# Editing a nanobody against a FeoA-like protein

The target is the ferrous iron transporter FeoA-like domain-containing protein from the Asgard group.

Target sequence: MKQLLLLIDIDENKIVLVKEISAGYKAQRFLADLGIHEGERIRVTKNDVGPVIVEVKGTRVAIGRGLAIKVKVLLEE

Starting nanobody, numbered sequentially along the chain: QVQLQESGGGLVQPGGSLRLSCAASGTGYSINNMGWYRQAPGKERELVASIDSDNDTIYAESVEGRFTISRDNVKNTLYLQMNSLKPEDTAMYYCRDYDTRSWGQGTQVTVSS

Predicted complex (target, then binder):
């Protein structure tokens, strides 16, 4: 139904649902400590140069590009 | 700045195979986090496959089991092996370097029924 996307590809000001993080336990823990885990809604606030900046529960978080390609998301309807 | 050049596209019959290449050039640059995207006429560009620095791969559901992404750091080249091609795979295929945000110029793949 909805197309699975990578976080690195999401346009600014879009809200996505985190569907899966295809990374090892260390990277998953790092993201979870920042509030980013499967089932979380996040908003991409900046995605042009440097890290991908997202907002999760009102807090801005910077995600490196190498990690952003491991975060599978669905666009929110 | 890295330059990406795709090649290997062409016309193929359904069920056929193609191997796309994306050669990267630039002084001292080695490819790392890379992906293949495609865009059919009138459609949005979509992810086909990605490969990260740990050789972990992600595939679009529509191509999983038929396409294989790989990277050759000696040749500084990204590959996409496309098997069991279908007419719906017809698109312009683009190479993406995630670290530099660079795109290649694309190579056309046409699968005629």
């Amino acid at each position: 139904m909805k197309q699975l996307l990578l976080l690195i590809d999401i346009d600014e000001n879009k809200i996505v649902l985190v569907k899966e993080i295809s990374a090892g336990y260390k990277a998953q823990r790092f993201l979870a400590d920042l509030g980013i885990h499967e089932g979380e809604r996040i908003r991409v606030t900046k995605n042009d140069v440097g890290p991908v900046i997202v907002e999760v529960k009102g807090t801005r978080v910077a995600i490196g590009r190498g990690l952003a390609i491991k975060v599978k998301v669905l666009l929110e309807e | 700045q890295v330059q990406l050049q795709e090649s290997g596209g062409g016309l193929v019959q359904p069920g056929g195979s193609l191997r796309l290449s994306c050669a990267a050039s630039g002084t001292g640059y080695s490819i790392n986090n890379m992906g293949w995207y495609r865009q059919a006429p009138g459609k949005e560009r979509e992810l086909v496959a990605s490969i990260d620095s740990d050789n972990d791969t992600i595939y679009a559901e529509s191509v999983e089991g038929r396409f294989t992404i790989s990277r050759d750091n000696v040749k500084n080249t990204l590959y996409l092996q496309m098997n069991s091609l279908k007419p719906e795979d017809t698109a312009m295929y683009y190479c993406r370097d995630y670290d530099t945000r660079s795109w290649g110029q694309g190579t056309q793949v046409t699968v005629s029924s």

All structures and binding outcomes here are computed predictions, and none has been measured.

1. The first design is S30R+D52L, which adds a positive charge to the binder's CDR1 loop and trades an acid for a hydrophobic side chain in CDR2. The starting nanobody has no reliable placement on the target, so neither old residue has contacts to assign. The pair is predicted to bind worse. Its placement is also uncertain, leaving no structural explanation, and the starting sequence remains the current lead.

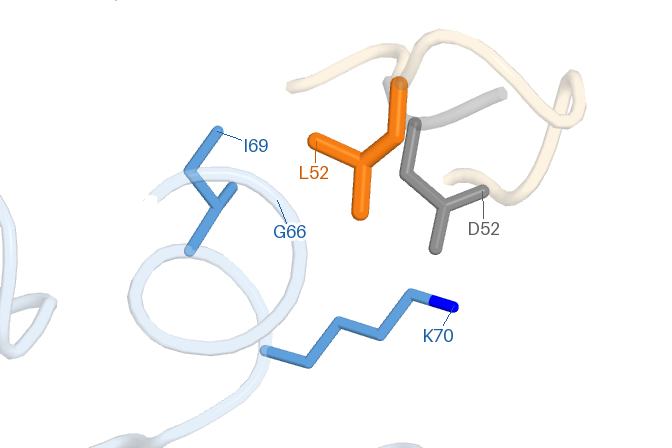
D52L is shown near target G66, I69 and K70, with the old side chain gray, the new one orange and the target's residues blue. Throughout, dashed lines are the polar contacts of just the one model drawn; the text goes by what most predictions agree on, which may be fewer bonds.

2. D52I changes the same CDR2 aspartate, whose partners are unknown, to a branched hydrophobic residue. Computed binding goes down, and the edit is dropped. The model still cannot settle on a docking arrangement, so simply replacing this charge with hydrocarbon does not seem enough in the starting sequence.

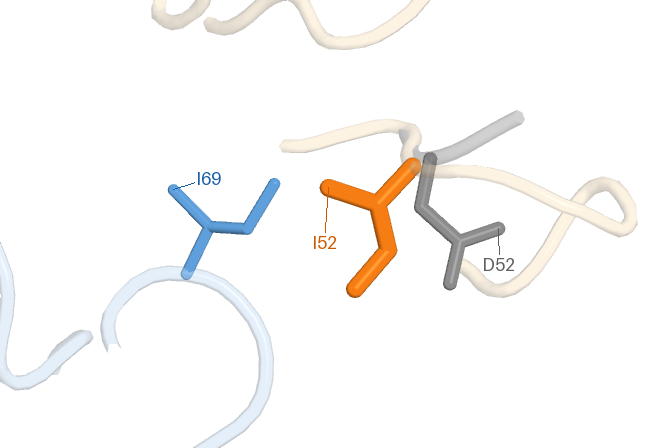
D52I is shown beside target I69, with the old binder laid onto the new pose.

3. R101K exchanges one positive side chain for another in CDR3, again with no dependable contacts for the original. The design ranks about the same as the current lead and is not kept. Keeping the charge may make this a mild change, but without a trustworthy complex it says little about the site.

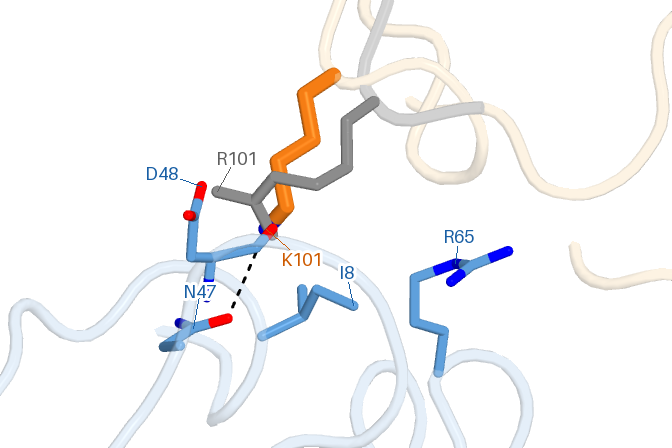
R101K is shown with target I8, N47, D48 and R65.

4. D52Y+D56K replaces two CDR2 aspartates, neither with assignable contacts, by a tyrosine and a lysine. This design is predicted to bind far better and becomes the current lead. The binder now has a well-defined position. Its Y52 lies against target I69 and K70 and hydrogen bonds to the I69 backbone, while K56 only grazes target G24. A tyrosine plausibly suits this helical patch because it offers both a broad ring and a polar tip, though this comparison alone cannot divide the credit.

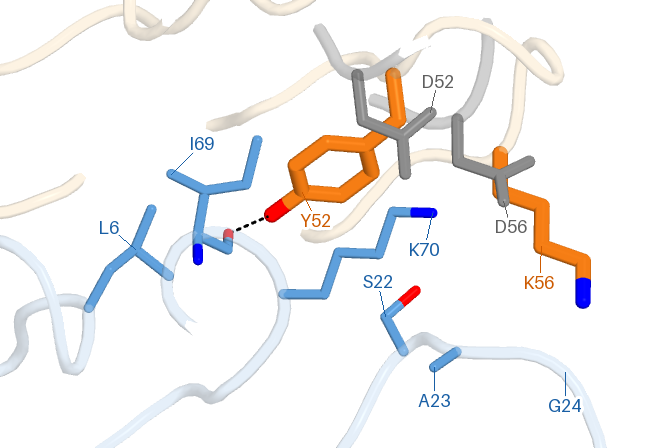
D52Y+D56K is shown with target L6, S22, A23, G24, I69 and K70.

5. S50L+Y98I edits CDR2 and CDR3 together. In the current lead, S50 just brushes target L6, and Y98 rests on target L6 and I69. Computed binding falls steeply, so both edits are discarded. The binder no longer docks reliably. Leucine may be too bulky at position 50, or isoleucine, which branches close to the backbone, may fit poorly at 98, but the two effects cannot be separated.

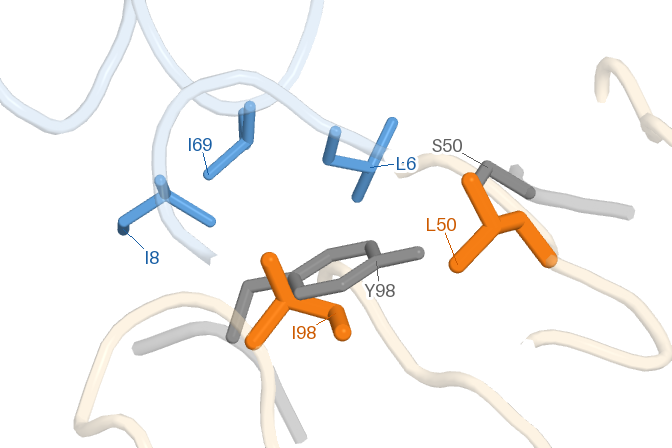
S50L+Y98I is shown with target L6, I8 and I69.

6. Y98L puts leucine in place of the CDR3 tyrosine that sits on target L6 and I69. The edit is expected to enhance affinity greatly, and it joins the current lead. L98 keeps the same partners. Elsewhere, binder I58 gains contact with target S22, and framework L47 gains packing against target K72 while losing it against L4. A smaller aliphatic side chain may match this hydrophobic patch better and let the rest of the binder settle.

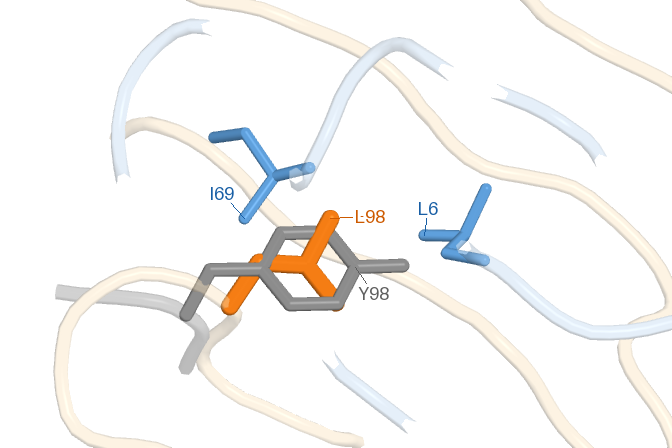
Y98L is shown with target L6 and I69.

7. Y52D restores the starting aspartate where tyrosine covers target I69 and K70 and bonds to the I69 backbone. The design ranks far lower, and Y52 stays. D52 still touches K70 and forms a salt bridge with it, but the interactions with I69 disappear, as does the contact between binder L47 and target K72. This single edit isolates the tyrosine's importance and suggests that a charge pair is a poor substitute for its packing and hydrogen bond.

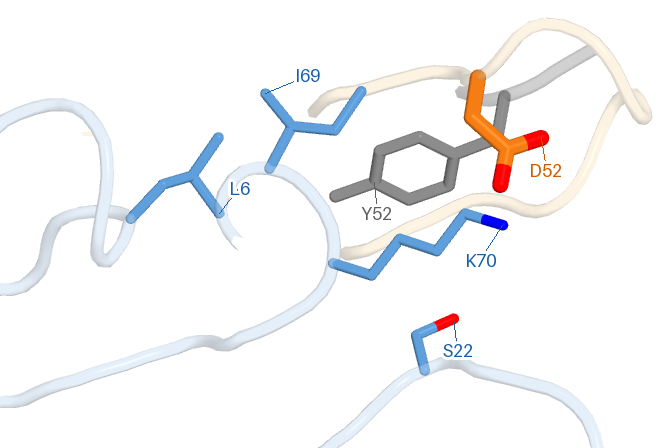
Y52D is shown with target L6, S22, I69 and K70.

8. R101D reverses a charge in CDR3. The arginine hydrogen bonds to target N47 and the backbone of D48, and it lies against target R65 despite their shared positive charge. The calculation disfavors the edit, which is not kept. D101 makes a salt bridge with R65 but gives up the hydrogen bonds. Binder R96 also ends up near the like-charged R65, and binder L47 loses target K72. These costs may outweigh what the short acid gains.

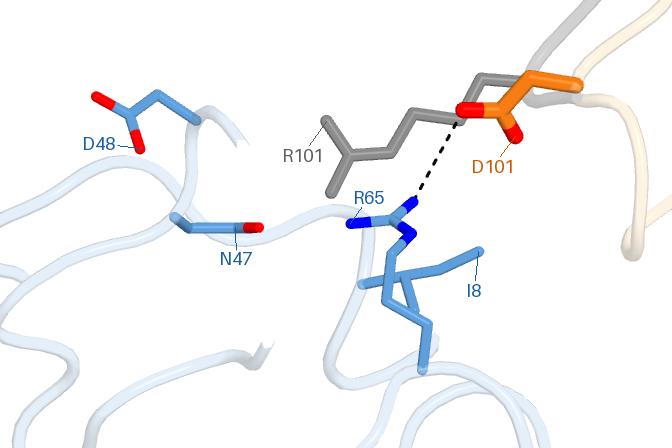
R101D is shown with target I8, N47, D48 and R65.

9. T57H introduces a histidine in CDR2, where threonine makes only glancing contact with target E20 and S22. Computed binding is essentially unchanged, and the current lead keeps T57. The histidine merely skims S22, which suggests that this side chain sits at the margin of the interface and contributes little.

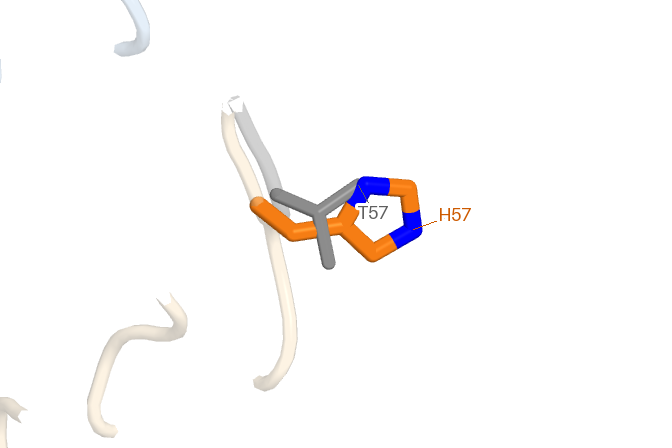
T57H is shown with no target residue close enough to be drawn.

10. Y52F+R101N removes the tyrosine's hydroxyl and replaces the arginine with a neutral amide. Y52 engages target I69 and K70, while R101 reaches target N47, D48 and R65. The pair is expected to reduce affinity sharply and is set aside. No dependable complex emerges. Phenylalanine cannot make the tyrosine's hydrogen bond to the I69 backbone, and asparagine has less reach than arginine, so either edit or both could be responsible.

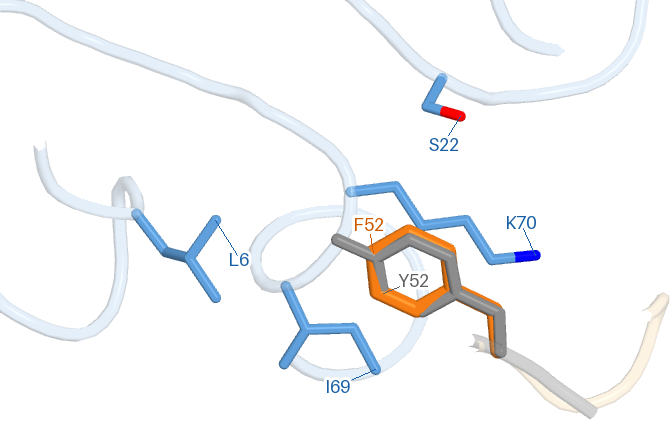
Y52F is shown with target L6, S22, I69 and K70.

11. Y52V substitutes a small hydrophobic residue for the ring that spans target I69 and K70. This design is predicted to bind worse, leaving the current lead in place. Valine still touches I69 but has neither the K70 contact nor the backbone hydrogen bond. Position 52 appears to need more than hydrophobicity, with the tyrosine's length and hydroxyl both likely to help.

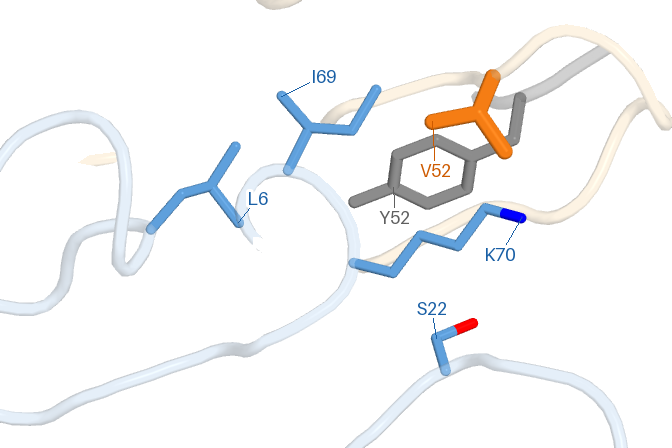
Y52V is shown with target L6, S22, I69 and K70.

12. K56G+R101E removes a CDR2 side chain and puts an acid in CDR3. K56 lightly brushes target S22, A23 and G24, and R101 bonds to target N47 and D48 while lying beside R65. Computed binding goes up, making this the current lead. E101 forms a salt bridge with R65 and rests against target I8, whereas G56 hardly meets S22. Binder E44 also gains target M1, and Y52 gains S22. Glutamate is one carbon longer than aspartate, which may let it combine charge pairing with packing, but the glycine could share the credit.

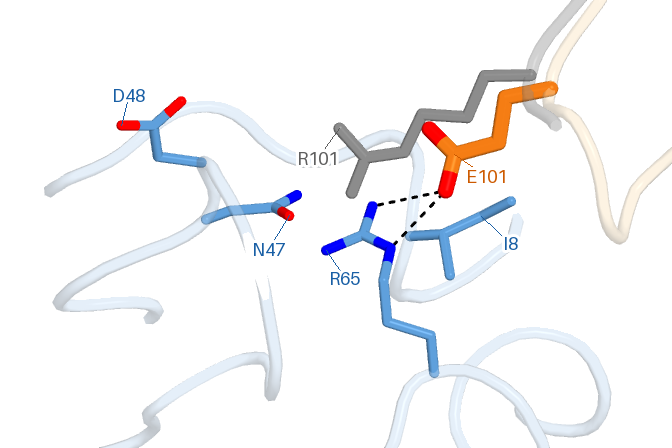
R101E is shown with target I8, N47, D48 and R65.

13. S50T+D99A adds a methyl group in CDR2 and removes a carboxylate from CDR3. In the current lead, S50 has no persistent target contact, and D99 only grazes target I69. The calculation strongly disfavors the pair, so neither is carried forward. T50 presses on target L6, A99 has no consistent partner, and binder E44 loses target M1. These small changes do not explain so large a drop, although the original residues might help shape the binder's own loops.

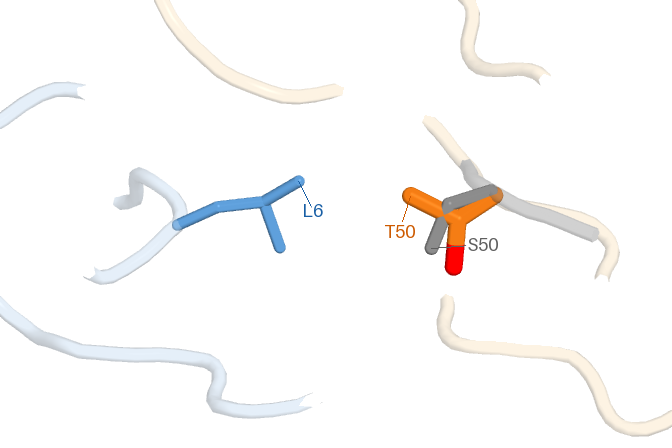
S50T is shown beside target L6.

14. E101W places a large aromatic residue where glutamate contacts target I8 and pairs with R65. The design ranks lower, and E101 is retained. Tryptophan loses both interactions and makes only faint contact with target D48, while binder E44 loses target M1. Binder D54 gains a salt bridge with target K70, and binder T57 gains a backbone hydrogen bond to S22, but these apparently fail to compensate. Bulk alone seems of little use here.

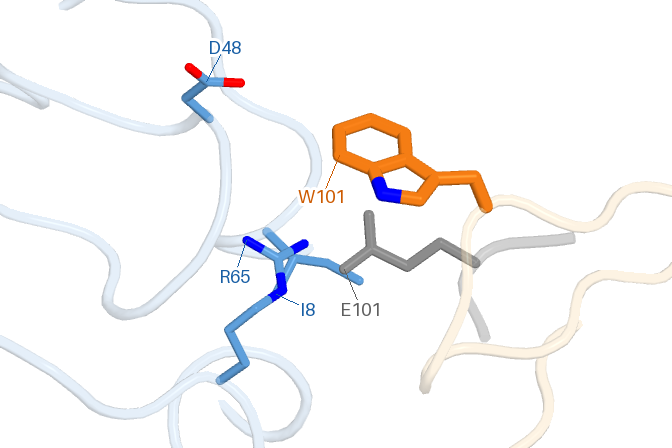
E101W is shown with target I8, D48 and R65.

15. Y52D+G56V changes two CDR2 positions. Y52 lies against target S22, I69 and K70 and bonds to the I69 backbone, while G56 scarcely reaches S22. Computed binding drops a long way, and the current lead stands. The model cannot place this variant with confidence. Y52D was strongly disfavored by itself, so it is the likely cause, and the valine's effect remains unknown.

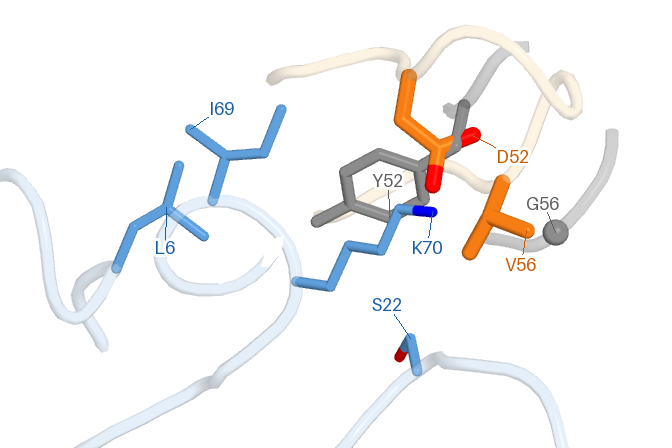
Y52D+G56V is shown with target L6, S22, I69 and K70.

16. I58H+L98K replaces two hydrophobic residues with polar ones. I58 in CDR2 nestles against target S22, K70 and K72, and L98 in CDR3 covers target L6 and I69. The design is predicted to bind far worse and is not adopted. Its docking is too uncertain to give contacts. Burying a lysine's charge on a hydrophobic patch would probably be costly, but histidine may also disrupt the packing at 58.

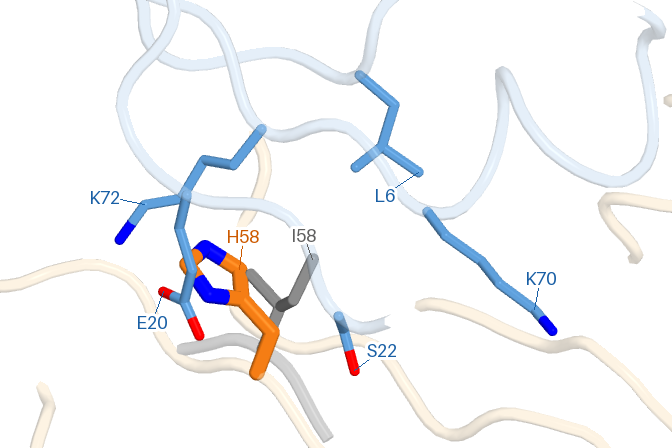
I58H is shown with target L6, E20, S22, K70 and K72, with the variant laid onto the earlier design's pose.

The best design overall is design 12, which carries D52Y+D56G+Y98L+R101E relative to the start. It is predicted to bind far better than the starting nanobody, and its interface is modelled with confidence.

Final sequence: QVQLQESGGGLVQPGGSLRLSCAASGTGYSINNMGWYRQAPGKERELVASIYSDNGTIYAESVEGRFTISRDNVKNTLYLQMNSLKPEDTAMYYCRDLDTESWGQGTQVTVSS

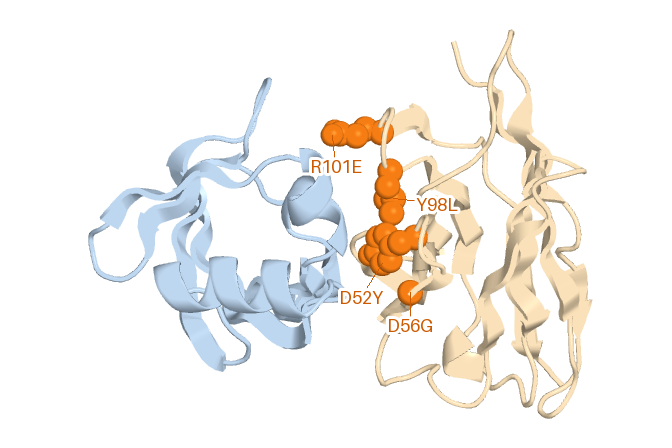
The whole final complex is shown with the target pale blue, the binder pale orange and the side chains that differ from the start as orange spheres.

The predictions favor a binder that covers the target's hydrophobic L6 and I69 with well-fitted side chains. At binder position 98, that means leucine in preference to tyrosine. At 52 it means tyrosine, which spans target S22, I69 and K70 and hydrogen bonds to the I69 backbone. Binder N33 adds packing on I69, and I58 lies against S22, K70 and K72. At 101 the favored residue is glutamate, introduced alongside glycine at 56, which pairs with target R65 while also reaching I8.

The unedited framework carries much of the remaining modelled interface. Binder Y37 hydrogen bonds to target D9, which also pairs with R96 of CDR3. Binder E44, R45 and L47 run along the target's N-terminal strand, with backbone hydrogen bonds from R45 and L47. Target K72 is held by a salt bridge from binder E61 and a backbone hydrogen bond from Y59 of CDR2.

The calculations disfavor aspartate or aliphatic residues at 52, and aspartate or tryptophan at 101. Larger residues at 50, alanine at 99, phenylalanine at 52, asparagine at 101, histidine at 58, and isoleucine or lysine at 98 also warrant caution, though each appears only in a paired edit. Above all, the predictions favor charge pairing that comes with good packing, since a new salt bridge can still rank lower when it replaces established contacts.